The target is a YpoC-like domain-containing protein from Sporosarcina.

Target sequence: MNQEELKESVRQTLELWSEQKPNLEKAYAVRDESRMLLLKPAIEQLERLIRQSGTEEHPHTNRIQYVLEPYNYTERIEFIKLQNTSHYALVQLTMLYDEVKKKAARLRVQR

Starting nanobody, numbered sequentially along the chain: QVQLQESGGGLVQPGGSLRLSCAASGGTYSNDFLSWVRQAPGEGREWVSSIDLNDGDTFYADSVKGRFTIARDNVKNTLYLLMDSLKSDDTAVYYCAKFDLDRYLNVTRHWGQGTQVTVSS

All structures and binding outcomes here come from computation, and none has been measured.

Problem: What happens on changing the binder's asparagine 31 to arginine, asparagine 54 to aspartate and tyrosine 104 to aspartate? Asn31 grazes target Tyr88, and the other two make no lasting contact.

Solution: The variant ranks lower and cannot be placed reliably on the target, which the sparse original contacts do not explain. Edits carry forward only when a variant ranks higher, so the starting design remains the baseline.

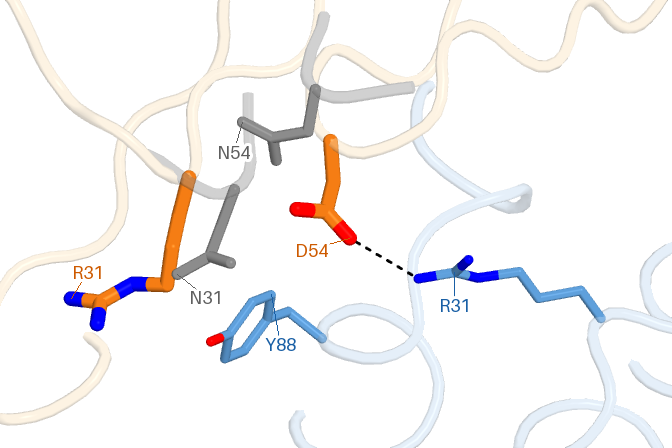
Asparagine 31 to arginine and asparagine 54 to aspartate, with old side chains gray, new ones orange, and target Arg31 and Tyr88 blue. Each close-up shows one of several predicted models, with close polar atoms joined by dashes; the text goes by what most predictions agree on, which may be fewer bonds.

Problem: How does the binder fare with serine 50 to phenylalanine, phenylalanine 59 to tyrosine and leucine 101 to phenylalanine? Ser50 brushes target Leu82, Gln83 and Thr85, Phe59 rests on Arg35 and Thr85, and Leu101 meets Phe79 and Tyr88.

Solution: These edits are predicted to diminish binding, and no clear binding mode emerges. All three side chains grow, so crowding is plausible.

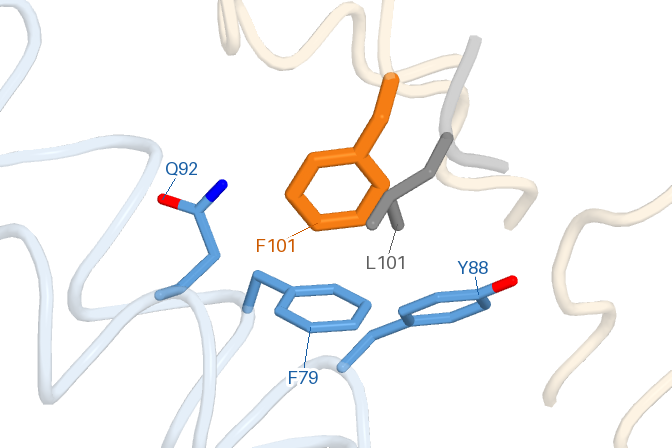
Leucine 101 to phenylalanine, beside target Phe79, Tyr88 and Gln92.

Problem: What follows from phenylalanine 99 to tryptophan and leucine 105 to glutamine, in the binder's CDR3 loop? Phe99 lies against target Glu78, Phe79, Leu82 and Gln83. Leu105 touches target Tyr88 and Met95, and its backbone hydrogen-bonds to Gln92.

Solution: The variant ranks about level, so the baseline stays. Trp99 keeps those partners except Glu78, while Gln105 moves to target Tyr71, Asn72 and Arg76. The new contacts may offset the losses, which include binder Leu101 against target Tyr88.

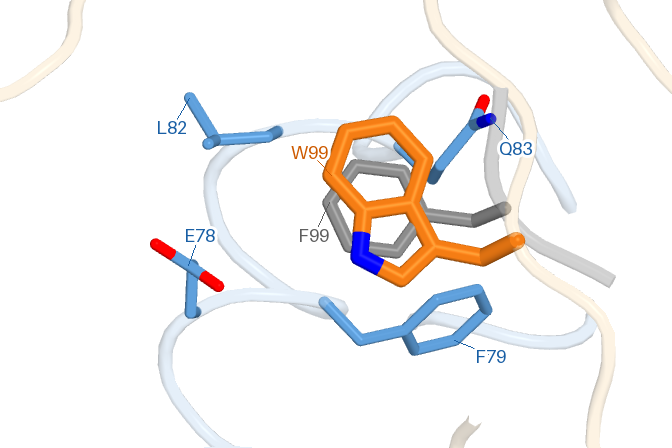
Phenylalanine 99 to tryptophan, with target Glu78, Phe79, Leu82 and Gln83.

Problem: Binder Phe33 sits on target Thr85 and Ser86, Phe99 around Phe79 and Leu82, and Leu105 on Tyr88 and Met95. What comes of phenylalanine 33 to serine, phenylalanine 99 to serine and leucine 105 to tryptophan?

Solution: The combination is computed to be unfavorable, with no dependable placement. Two small polar serines probably cannot replace the packing of two aromatic rings.

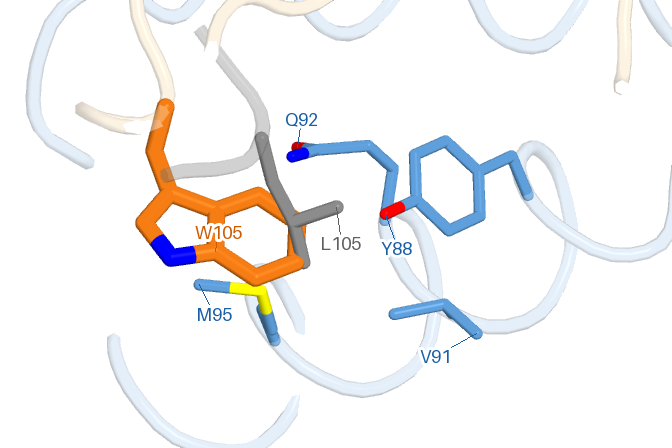
Leucine 105 to tryptophan, near target Tyr88, Val91, Gln92 and Met95.

Problem: Binder Asp55 forms a salt bridge with target Arg31, and binder Val107 leans on target Phe79. What do aspartate 55 to tyrosine and valine 107 to lysine do?

Solution: The variant ranks lower, its position uncertain. Losing a charge pair and bringing a charge to a hydrophobic contact could each contribute.

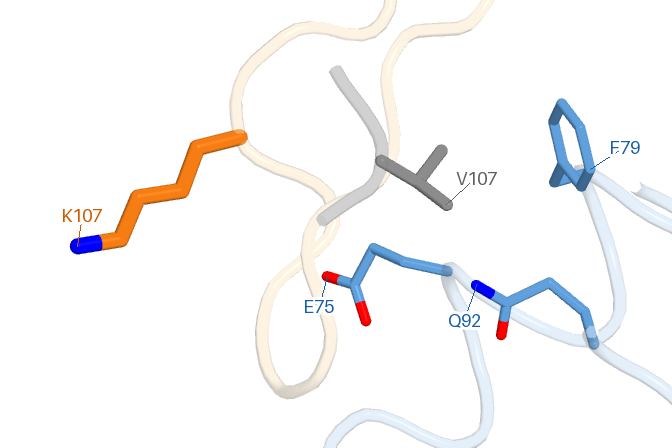
Valine 107 to lysine, superimposed beside target Glu75, Phe79 and Gln92.

Problem: What about serine 35 to aspartate, leucine 101 to valine and leucine 105 to valine? Binder Ser35 hydrogen-bonds to target Gln83, and the leucines together cover target Phe79, Tyr88 and Met95.

Solution: The set is predicted to diminish binding and gives no convincing complex. The shorter valines may fall short of the hydrophobic patch, and aspartate may be costly to bury.

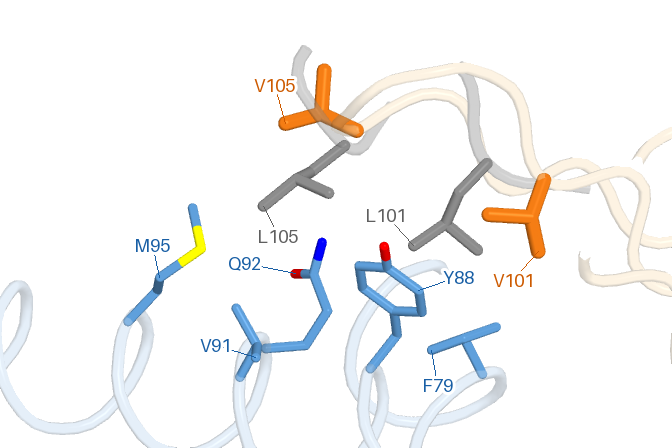
Leucines 101 and 105 to valine, superimposed near target Phe79, Tyr88 and Met95.

Problem: How do phenylalanine 59 to aspartate, phenylalanine 99 to glycine and arginine 109 to glutamine rank? Binder Phe59 touches target Arg35 and Thr85, Phe99 covers the patch around Phe79, and Arg109 pairs with Glu78.

Solution: They rank lower, leaving the binding mode unresolved. A likely cost is stripping CDR3 of both a ring and a salt bridge.

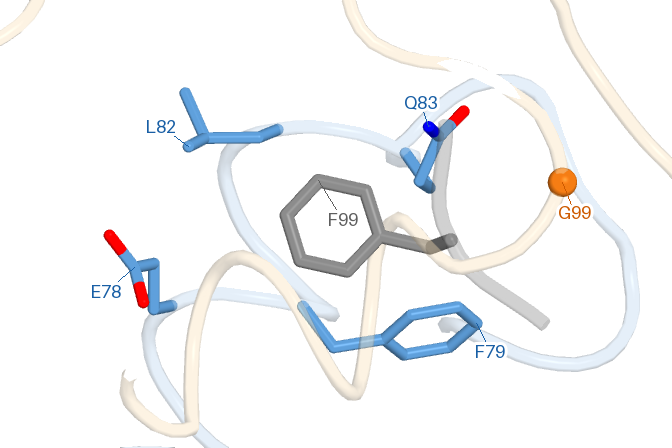
Phenylalanine 99 to glycine, superimposed against target Glu78, Phe79, Leu82 and Gln83.

Problem: What if asparagine 31 to arginine and tyrosine 104 to aspartate come with aspartate 52 to asparagine? Binder Asn31 skims target Tyr88, Tyr104 has no steady partner, and Asp52 pairs with target Arg31.

Solution: This is computed to be unfavorable, and the docking is uncertain. Neutralizing Asp52 may matter, but the other edits also appear in the first trial, which ranks lower with Asp52 intact.

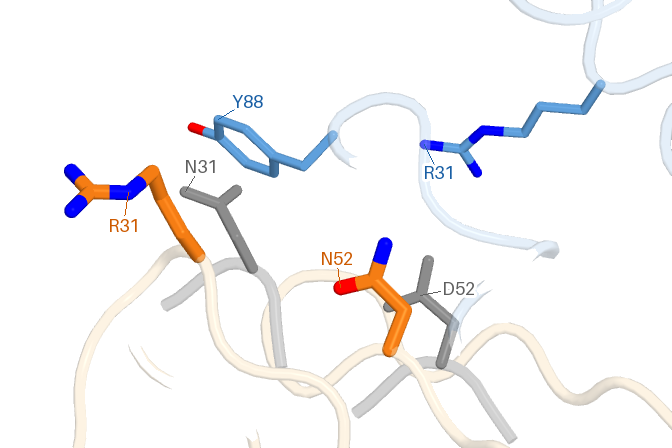
Asparagine 31 to arginine and aspartate 52 to asparagine, with target Arg31 and Tyr88.

Problem: How does asparagine 31 to arginine fare alongside phenylalanine 33 to tyrosine and serine 50 to glycine? Binder Phe33 rests on target Thr85 and Ser86, while Asn31 grazes Tyr88 and Ser50 grazes Leu82, Gln83 and Thr85.

Solution: The trio ranks lower, with no trustworthy placement. The added hydroxyl may fit poorly, or glycine may loosen CDR2.

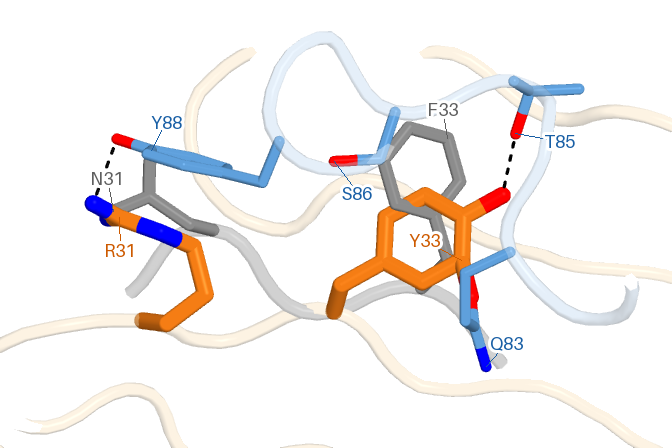
Phenylalanine 33 to tyrosine and asparagine 31 to arginine, near target Gln83, Thr85, Ser86 and Tyr88.

Problem: What results from phenylalanine 33 to alanine, leucine 101 to aspartate and valine 107 to tyrosine? Binder Phe33 meets target Thr85 and Ser86, Leu101 meets Phe79 and Tyr88, and Val107 also touches Phe79.

Solution: The edits are predicted to diminish binding, and no well-defined complex appears. Lost packing, a charge beside aromatic rings and extra bulk are all possible causes.

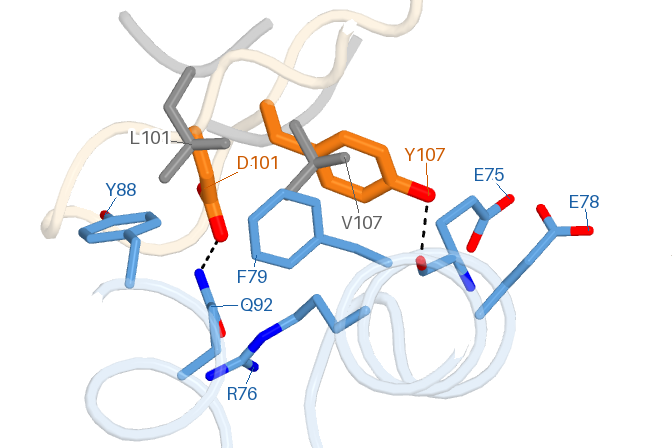
Valine 107 to tyrosine and leucine 101 to aspartate, around target Glu75, Phe79 and Tyr88.

Problem: What do asparagine 31 to arginine and leucine 34 to methionine do in CDR1? Binder Asn31 lightly touches target Tyr88, and Leu34 has no regular target contact.

Solution: The pair ranks far higher and becomes the baseline. Binder Arg31 lies against target Tyr88 and hydrogen-bonds to it, while the Met34 backbone bonds to target Gln83. Binder Phe33 leaves target Thr85 and Ser86 for Phe79, Gln83 and Tyr88, and binder Arg45 loses its salt bridge to target Glu78. CDR1 seems to settle into a better aromatic fit, though this trial isolates neither edit.

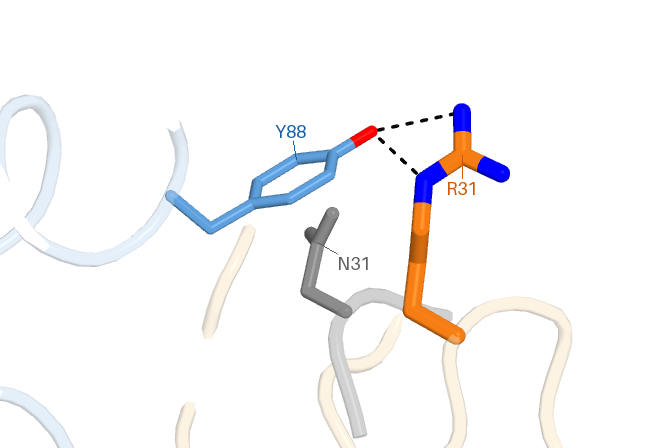
Asparagine 31 to arginine, superimposed beside target Tyr88.

Problem: Binder Val107 now touches target Glu75, Arg76, Phe79 and Gln92, with a backbone bond to Asn72, while binder Ser30 has no steady partner. What about serine 30 to alanine and valine 107 to isoleucine?

Solution: The change is computed to be unfavorable. Ile107 loses target Glu75 and binder Leu105 loses Met95, although binder Trp111 gains Leu82. Even one extra carbon may nudge CDR3 out of place.

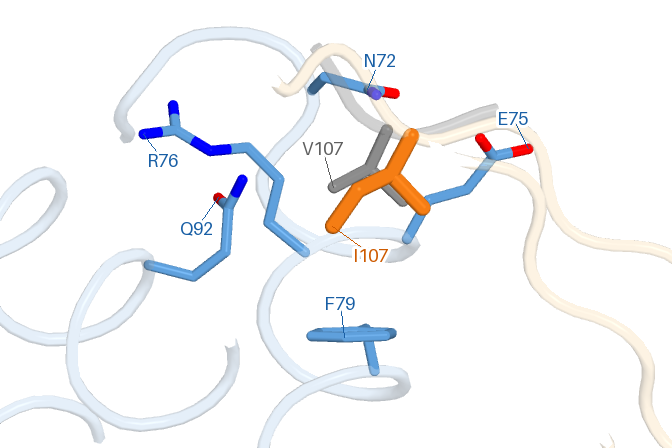
Valine 107 to isoleucine, among target Asn72, Glu75, Arg76, Phe79 and Gln92.

Problem: Binder Arg31 packs and hydrogen-bonds with target Tyr88, and binder Phe59 touches target Thr85. What follows from arginine 31 to glutamine and phenylalanine 59 to aspartate?

Solution: Predicted binding is essentially unchanged, and the baseline stays. Both packing contacts survive without the hydrogen bond, suggesting that neither the arginine's charge nor the ring is essential.

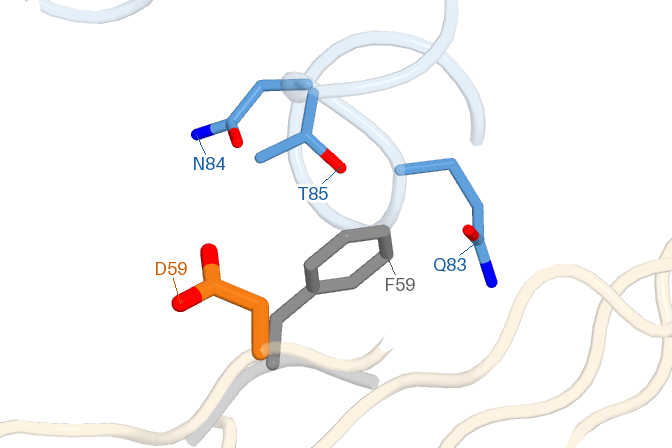
Phenylalanine 59 to aspartate, by target Gln83, Asn84 and Thr85.

Problem: How do leucine 105 to isoleucine, valine 107 to leucine and arginine 109 to lysine fare? Binder Leu105 contacts target Tyr88, Gln92 and Met95, Val107 nestles around Arg76 and Phe79, and Arg109 pairs with Glu75 and Glu78.

Solution: The variant ranks about the same and is not kept. It docks differently, with Ile105 at target Leu16, Glu19 and Asn23, Leu107 at Ser34 and Leu38, and Lys109 pairing with Asp32 and Glu33. The tie therefore says little about how these edits suit the original site.

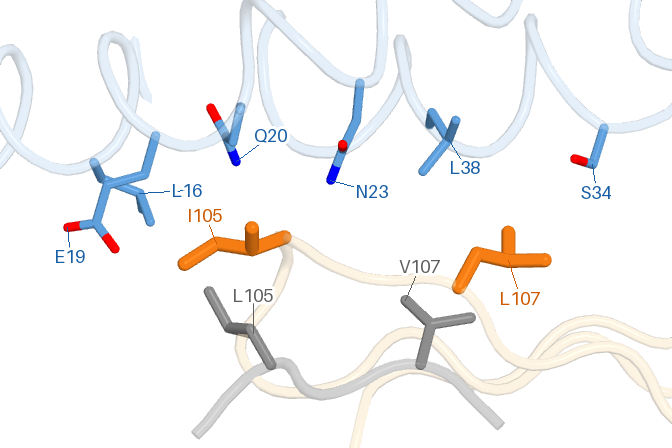
Leucine 105 to isoleucine and valine 107 to leucine, superimposed near target Leu16, Glu19, Asn23, Ser34 and Leu38.

Problem: What happens with methionine 34 to leucine and tyrosine 104 to asparagine? Binder Met34 bonds through its backbone to target Gln83, and Tyr104 has no lasting contact.

Solution: The variant ranks far lower and cannot be placed with confidence. Leucine has the same backbone, so methionine may act by shaping CDR1. Yet every trial replacing Tyr104 ranks lower, so that residue may matter too.

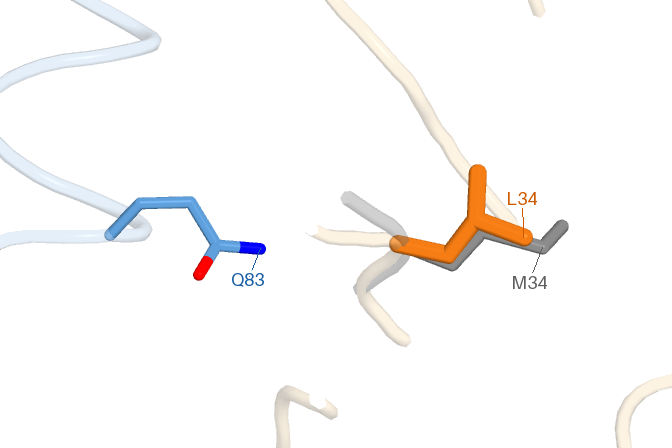
Methionine 34 to leucine, superimposed beside target Gln83.

Problem: What comes of serine 35 to phenylalanine, phenylalanine 59 to threonine and leucine 105 to histidine? Binder Ser35 now only brushes target Leu82 and Gln83, Phe59 rests on Thr85, and Leu105 contacts Tyr88, Gln92 and Met95.

Solution: Together they are predicted to boost binding, and all three join the baseline. Phe35 packs against target Leu82, Thr59 makes only glancing contact, and His105 keeps Met95 and the backbone bond to Gln92. Binder Asp57 and Phe99 gain packing with target Thr85 and Gln83, respectively, while Val107 and Arg109 lose some. Covering hydrophobic Leu82 with a ring is a plausible benefit, but no edit is tested alone.

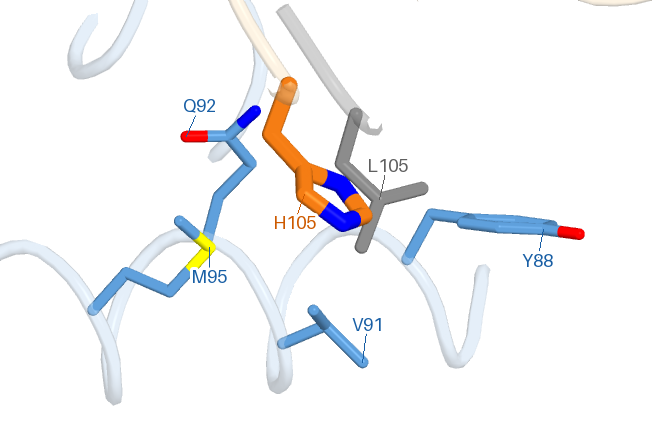
Leucine 105 to histidine, with target Tyr88, Val91, Gln92 and Met95.

Problem: How do phenylalanine 33 to tyrosine, isoleucine 51 to proline and arginine 109 to glutamate compare? Binder Phe33 lies against target Phe79, Gln83 and Tyr88, Ile51 grazes Gln83, and Arg109 pairs with Glu78.

Solution: They are computed to be strongly unfavorable, with no reliable complex. Glutamate probably repels target Glu78, proline may distort the backbone, and the hydroxyl may be hard to bury.

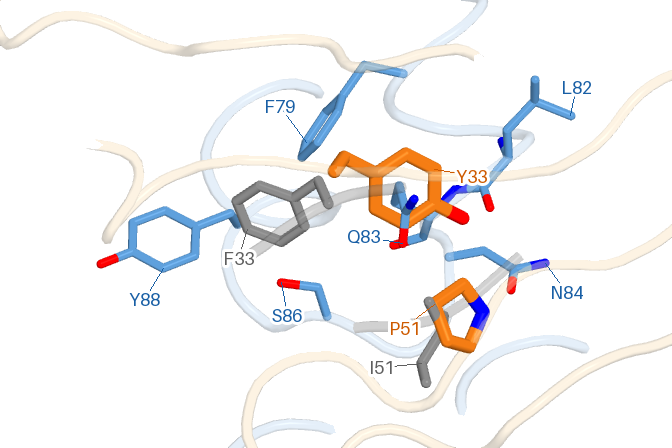
Phenylalanine 33 to tyrosine and isoleucine 51 to proline, superimposed near target Phe79, Gln83 and Tyr88.

Problem: What about asparagine 106 to methionine and valine 107 to phenylalanine? Binder Asn106 skims target Tyr71 and Asn72, while Val107 touches Glu75, Arg76 and Phe79 and bonds through its backbone to Asn72.

Solution: The pair is predicted to diminish binding sharply. Met106 packs against target Tyr71 and Asn72, and Phe107 trades Glu75 for Tyr88 and Gln92. However, binder Phe99 loses target Gln83, Leu101 loses Phe79, and His105 loses its bond to Gln92. The larger side chains seem to displace their CDR3 neighbors.

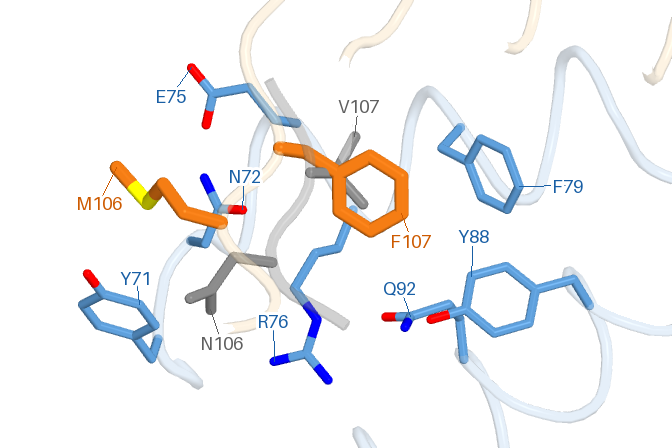
Asparagine 106 to methionine and valine 107 to phenylalanine, among target Tyr71, Asn72, Arg76, Phe79, Tyr88 and Gln92.

The best design overall carries asparagine 31 to arginine, leucine 34 to methionine, serine 35 to phenylalanine, phenylalanine 59 to threonine and leucine 105 to histidine. It ranks far higher than the start, and its interface is predicted with moderate confidence.

Final sequence: QVQLQESGGGLVQPGGSLRLSCAASGGTYSRDFMFWVRQAPGEGREWVSSIDLNDGDTTYADSVKGRFTIARDNVKNTLYLLMDSLKSDDTAVYYCAKFDLDRYHNVTRHWGQGTQVTVSS

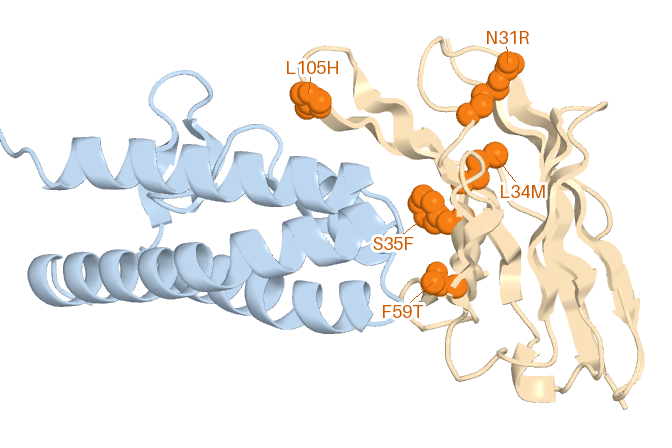
The whole final complex, with the target pale blue, the binder pale orange and side chains that differ from the start as orange spheres.

The predictions favor a binder that covers target Phe79, Leu82 and Tyr88 with hydrophobic side chains: phenylalanines at 33, 35 and 99, leucine at 101 and a compact valine at 107. Complementary charges flank this core, with binder Asp55 and Asp57 facing target Arg31, Asp57 also reaching target Arg35, and binder Arg109 facing target Glu78. The backbones of binder Met34, His105 and Val107 hydrogen-bond to target Gln83, Gln92 and Asn72, respectively.

Because the edits come in groups, advice on single positions is inferred. The predictions favor keeping binder Met34 and Tyr104, and allow some latitude at 31 and 59. They weigh against extra bulk at 107, small residues at 33 or 99, tyrosine at 33, charges at 101 or 107, and losing the positive charge at 109.